Client: What is the target?

Consultant: A response regulatory domain-containing protein from Donghicola, possibly just one domain of it.

Client: Here is its sequence: MRVALIEDDDLHAEVVGRWMARESRVVFKRFHSATEFLDSLTSNDSDLPDVVFVDYHLGESTGAEFVTKIRGMTDARSDIGIVLFSGVDIVEFSEILEGLDVDGFLLKDDLSRERLTMVAGLAVQSSHRRQELSELKGR

And the starting nanobody: QVQLQESGGGLVQAGGSLRLSCAVSGISVSRAMTYWYRQAPGKQRELVAIIFRNGDTDYADSAKGRFTISRDNTKNTVYLQMDNLKPEDTAVYYCNASRRSSRYWGQGTQVTVSS

In silico complex, binder last:
Amino acid sequence: MRVALIEDDDLHAEVVGRWMARESRVVFKRFHSATEFLDSLTSNDSDLPDVVFVDYHLGESTGAEFVTKIRGMTDARSDIGIVLFSGVDIVEFSEILEGLDVDGFLLKDDLSRERLTMVAGLAVQSSHRRQELSELKGR
Amino acid sequence: QVQLQESGGGLVQAGGSLRLSCAVSGISVSRAMTYWYRQAPGKQRELVAIIFRNGDTDYADSAKGRFTISRDNTKNTVYLQMDNLKPEDTAVYYCNASRRSSRYWGQGTQVTVSS
Repeated sequence: MRVALIEDDDLHAEVVGRWMARESRVVFKRFHSATEFLDSLTSNDSDLPDVVFVDYHLGESTGAEFVTKIRGMTDARSDIGIVLFSGVDIVEFSEILEGLDVDGFLLKDDLSRERLTMVAGLAVQSSHRRQELSELKGR
Repeated sequence: QVQLQESGGGLVQAGGSLRLSCAVSGISVSRAMTYWYRQAPGKQRELVAIIFRNGDTDYADSAKGRFTISRDNTKNTVYLQMDNLKPEDTAVYYCNASRRSSRYWGQGTQVTVSS
């Protein structure tokens, strides 16, 4: 399973990276910004991740803008699993999540190795199901 | 309004022990992720230990088996128990807390391990 993380906070990224390194069959890569990640997707040599974890607060931009951009793509990149991280509570975040096409959500304050692993797995299943439906509808 | 104050540093001989304390005010340690970092002269700051909101812990390889992070919610304090200290553990030790995408630092406490 290829896991990407978009996170500008090095301390949070280090925690996630350490946990992902413990998981068998996980290939992990951290990106400092949405732009850095998106540039990697336009490289001819880049492999698509199975799931990307994206911080909702990316400095001057938001994870919502990133989700909209990925889902607006016309090829397999639009089907990547997406999990949002947020530091706000679930009540504040419920309005943010309305209308966003994400495969999972995780509160930074409730982070655990088990929750990270479970949400990643569910997001990959959601992405694969979406890809299968796209293939059935047309070519 | 959020303040973190480290204490418990000092001079100790190799093989000795110290317990660092991070007294927190303005937030509850039970609702935050708390970190211990250290920085030796001329070196990059490095992670030592983490305690998560749910009480789970994680350690840098250099600290595993010798250091223990713990939390006392009634005193709103996080501890770093350091055993079998080595000269390479000499550094300024900082606590750091993170909650709701905010991050707070202490002033640091000096630990010096003599051979």

Where is the site?

Consultant: It spans helical target residues, including V15, R18, W19, R22, R113 and E114, and loops carrying H57, G87 and K108 through S112. Numbering is sequential along each chain, with no antibody scheme. All structures and outcomes here are computed, not measured.

Client: What does the binder mutant F52→M + R103→K do?

Consultant: The modelled interface deteriorates. CDR2 trades an aromatic ring for a flexible chain, and CDR3 swaps one positive residue for another. Neither the start nor the mutant docks convincingly, so contacts offer no explanation.

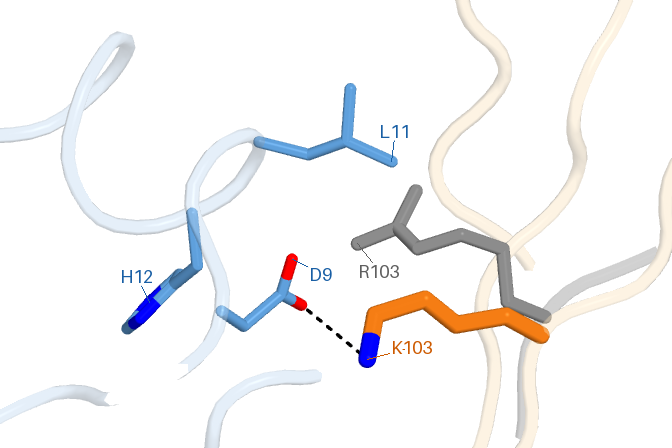
R103→K near target D9, L11 and H12, with the old side chain gray, the new one orange and target residues blue. Throughout, dashed lines are the polar contacts of just the one model drawn; the text counts only contacts that most of the models share.

Client: And S101→G, in CDR3?

Consultant: The modelled interface is essentially unchanged. The placement is uncertain with or without serine's hydroxyl, and the start remains the current lead.

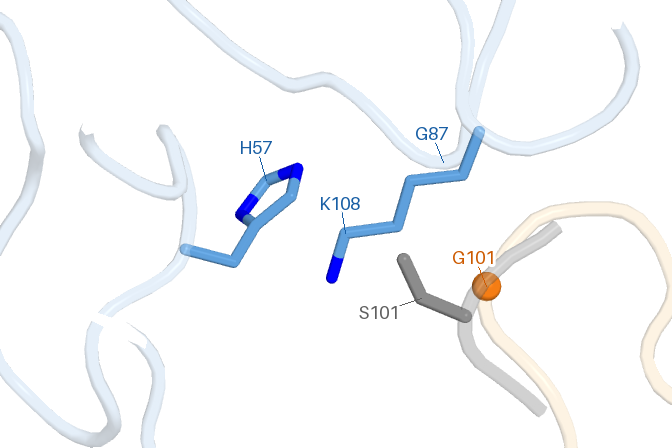
S101→G with target H57, G87 and K108.

Client: What about D58→N, in CDR2?

Consultant: The modelled interface deteriorates. The amide keeps roughly aspartate's shape without its charge, but there is no reliable pose to show why that hurts.

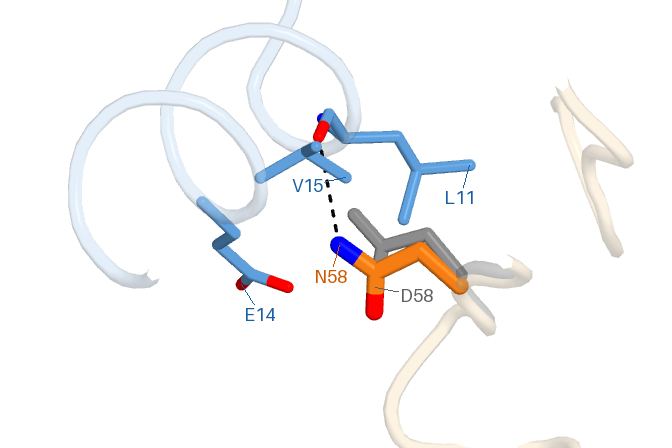
D58→N, the old binder laid onto the new pose, with target L11, E14 and V15.

Client: How does D56→E + S101→D fare?

Consultant: The modelled interface improves, and this becomes the current lead. A credible pose emerges, in which binder D101 forms a salt bridge with target K108, hydrogen-bonds to H57 and rests against G87, though close to the target's acidic D55. In CDR2, E56 also lies near a like charge, target E114. The lysine pairing plausibly helps, but neither edit can be credited alone.

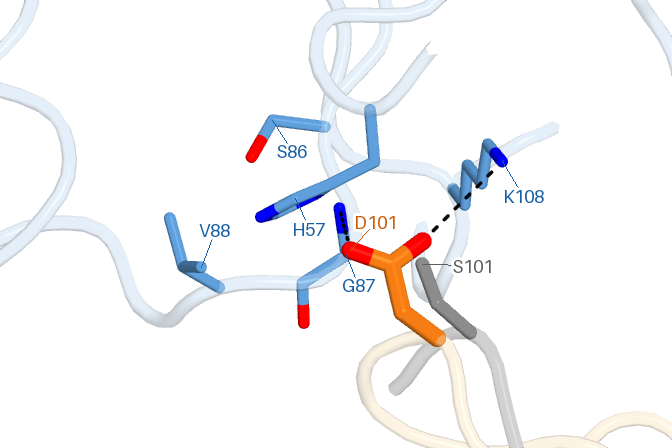
S101→D with target H57, G87 and K108.

Client: On that lead, D58→E + D101→G?

Consultant: The modelled interface deteriorates sharply, and the pose becomes uncertain. Binder D58 has salt bridges to target R18 and R22 and a hydrogen bond to W19. Glutamate reaches farther and may fit poorly, while glycine at 101 cannot pair with target K108. Either could be responsible.

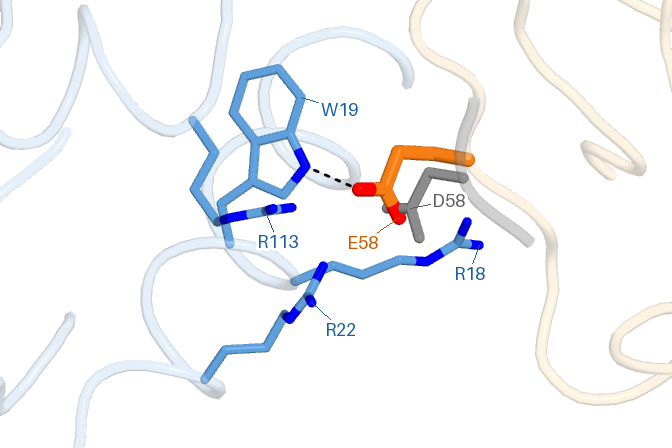
D58→E with target R18, W19 and R22.

Client: What happens with R53→L + Y59→G?

Consultant: The modelled interface deteriorates, leaving no dependable pose. In the lead's CDR2, R53 lies against target D109 and forms a salt bridge with D110, which leucine cannot do. Binder Y59 bonds to target R18 through its backbone, and glycine might make that stretch too flexible.

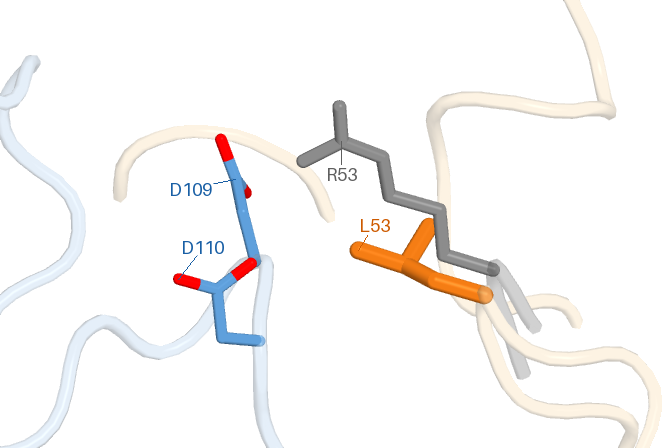
R53→L with target D109 and D110.

Client: And D58→S alone?

Consultant: A large deterioration of the modelled interface follows, and the docking turns unreliable. Serine is probably too short to replace aspartate's links to target R18, W19 and R22.

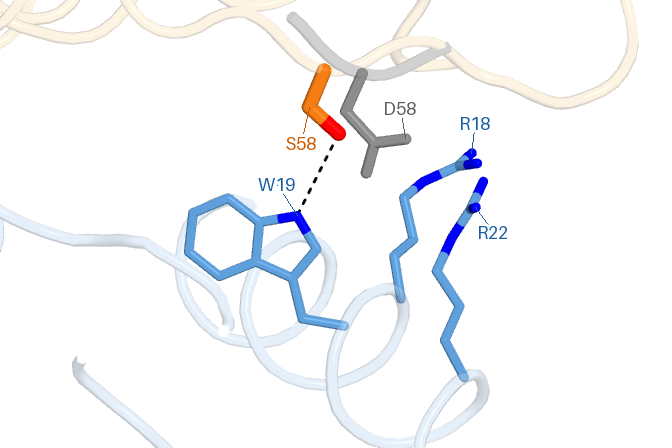
D58→S with target R18, W19 and R22.

Client: What about F52→A?

Consultant: The modelled interface improves, making this the current lead. The phenylalanine lies against target V15 and W19, whereas alanine touches S112. Binder E56 gains a hydrogen bond to the backbone of target R113, and binder R99 a salt bridge to target D109. Removing the ring may let the loops settle closer.

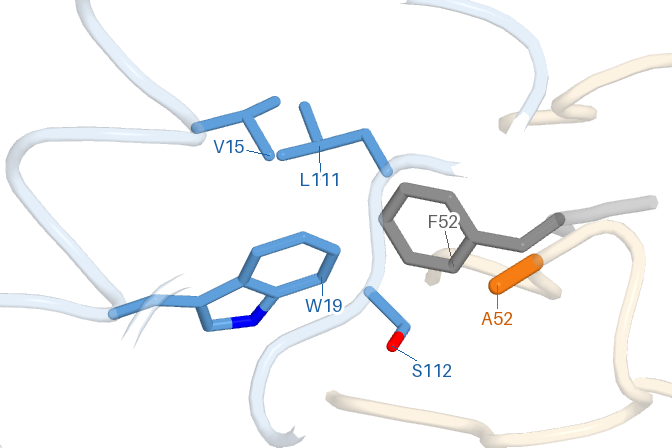
F52→A with target V15, W19 and S112.

Client: Does Y59→F change anything?

Consultant: The modelled interface holds steady, and the lead keeps tyrosine. Both residues bond to target R18 through their backbone, so the hydroxyl seems dispensable.

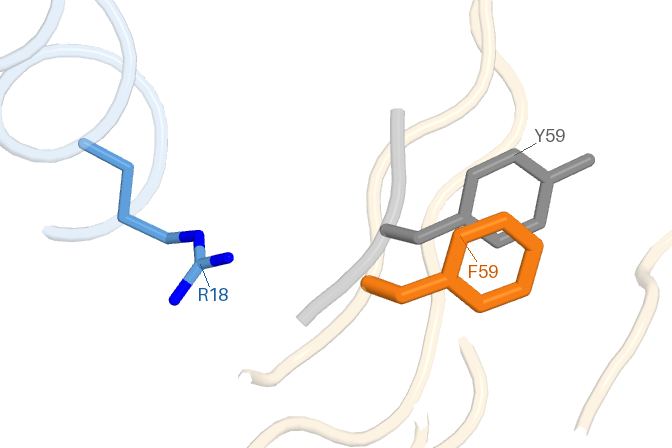
Y59→F with target R18.

Client: What does D58→N do in this background?

Consultant: Here the modelled interface improves greatly, and the mutant takes over as the current lead. Aspartate's salt bridges to target R18 and R22 give way to an asparagine that hydrogen-bonds to both the side chain and backbone of R18 and nestles against R18 and W19. An amide can donate to a backbone carbonyl, which a carboxylate cannot.

Other contacts shift too. Framework L47 gains contacts with target E14 and R18, and binder N54 bonds to target S112. Binder I50 leaves target V15, and binder R100 and R103 lose salt bridges to target D89 and D9. Since this same edit hurts the starting design, its benefit presumably depends on the pose the intervening edits establish.

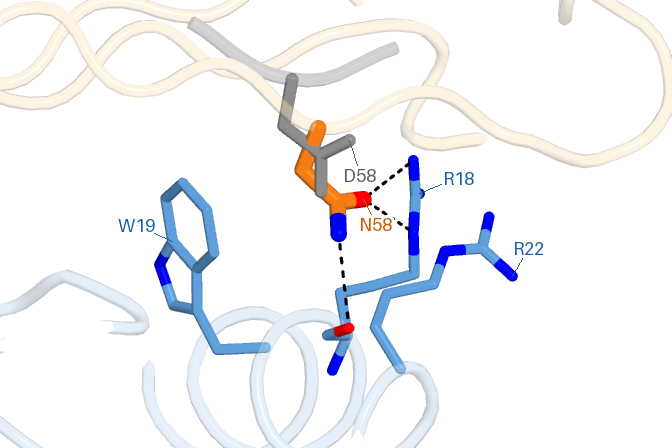
D58→N with target R18, W19 and R22.

Client: How about D101→Y?

Consultant: The modelled interface deteriorates badly. Tyrosine spreads across target H57, S86, G87 and V88, hydrogen-bonding to H57 and the G87 backbone, and binder R100 finds target E92. But aspartate's salt bridge to target K108 is gone, suggesting that this charge pair is worth more than the extra contact.

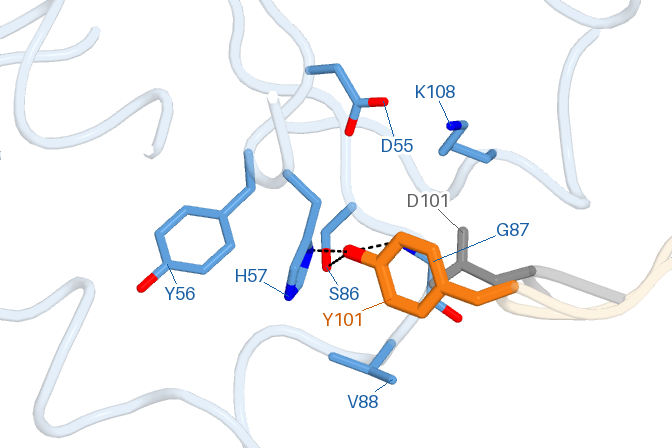
D101→Y with target H57, S86, G87, V88 and K108.

Client: And R53→Y + N58→G?

Consultant: The modelled interface deteriorates steeply, with no trustworthy pose. Tyrosine lacks the charge to pair with target D110, and glycine has no amide side chain to offer target R18 and W19. Their shares of the loss cannot be separated.

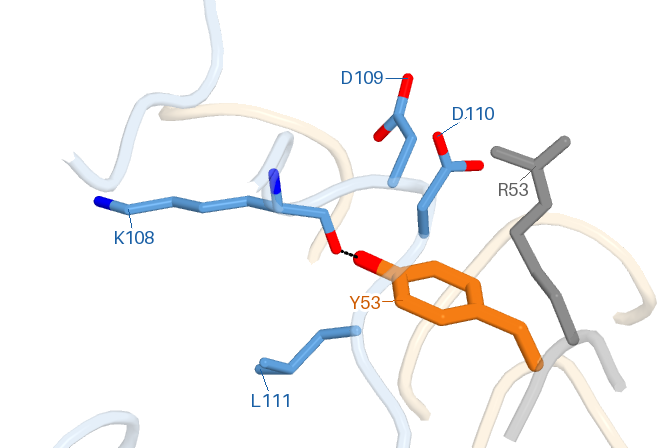
R53→Y with target D109 and D110.

Client: What comes of M33→L + R99→V?

Consultant: A marked deterioration of the modelled interface. In CDR1, M33 sits against target L111, while leucine only grazes L111 and V15. In CDR3, valine merely brushes target D109, where arginine makes a salt bridge. Both replacements may lack reach, and regained contacts from binder I50 to target V15 and binder R103 to target D9 do not compensate.

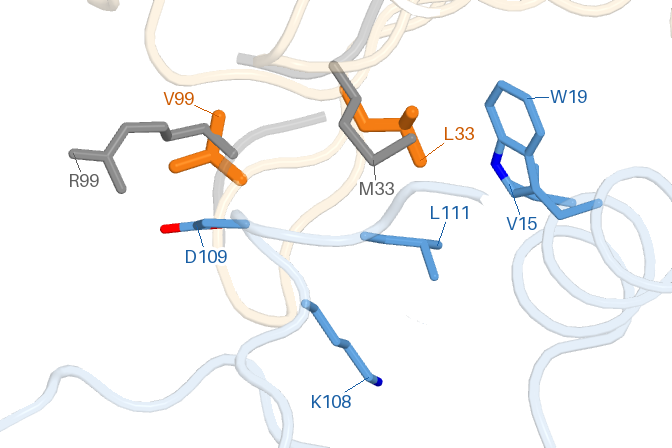
M33→L + R99→V with target V15, D109 and L111.

Client: What about reversing a CDR1 charge, R31→E?

Consultant: The modelled interface stays about level, so the lead stands. Either residue only skims target D109. Binder A52 loses touch with target S112 and binder R99 loses its bridge to D109, which suggests that neither contact is essential by itself.

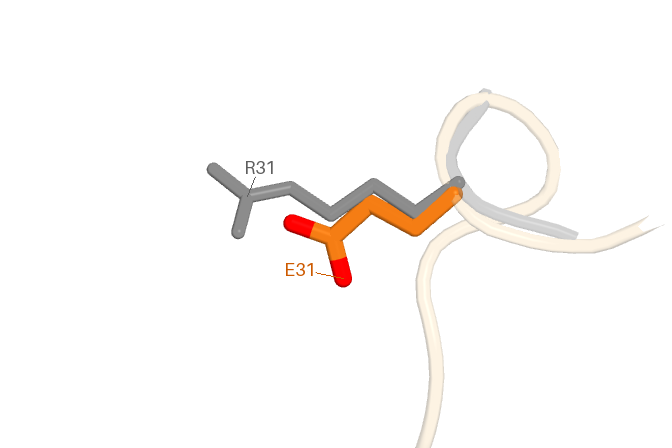
R31→E, with no target residue close enough to be drawn.

Client: And N58→L + R99→T?

Consultant: The modelled interface deteriorates severely, and the placement becomes doubtful. Leucine is near asparagine's size but cannot supply its side-chain hydrogen bonds to target R18, and threonine cannot form a salt bridge with target D109. Either or both may matter.

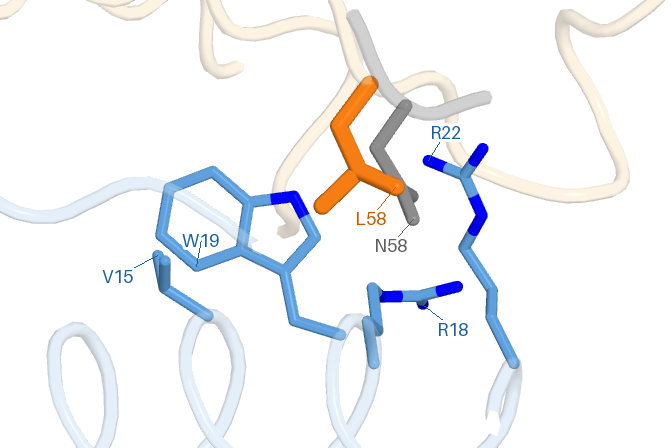
N58→L with target R18, W19 and R22.

Client: Which design is best overall?

Consultant: The one carrying F52→A + D56→E + D58→N + S101→D, whose modelled interface is confident and greatly improved over the start: QVQLQESGGGLVQAGGSLRLSCAVSGISVSRAMTYWYRQAPGKQRELVAIIARNGETNYADSAKGRFTISRDNTKNTVYLQMDNLKPEDTAVYYCNASRRDSRYWGQGTQVTVSS

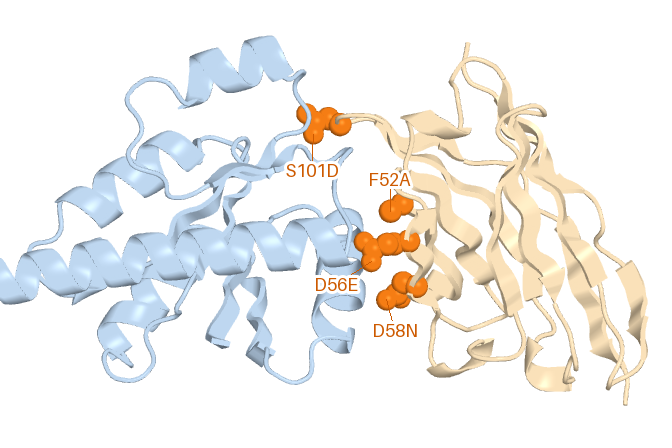
The final complex, target pale blue and binder pale orange, with side chains that differ from the start as orange spheres.

Client: So what does this target want from a binder?

Consultant: The predictions favor a CDR2 fitted closely around target R18, W19 and S112, with a small residue at binder 52 and, once the pose is established, asparagine at 58. Binder E56 hydrogen-bonds to target S112 and the R113 and E114 backbone despite the nearby like charge, though it is never changed alone.

At the target's K108 to D110 loop, they favor complementary charges: binder D101 for K108 and, less certainly, R53 for D110 and R99 for D109. Binder M33, Y35 and L47 supply packing against target L111 and V15, and framework D61 pairs with target R22.

Binder 31 tolerates charge reversal, and 59 accepts either tyrosine or phenylalanine. The predictions argue against a bulky ring at 52 or 101 and against serine at 58. From combined edits only, they also discourage glutamate, glycine or leucine at 58 and uncharged replacements at 53 and 99.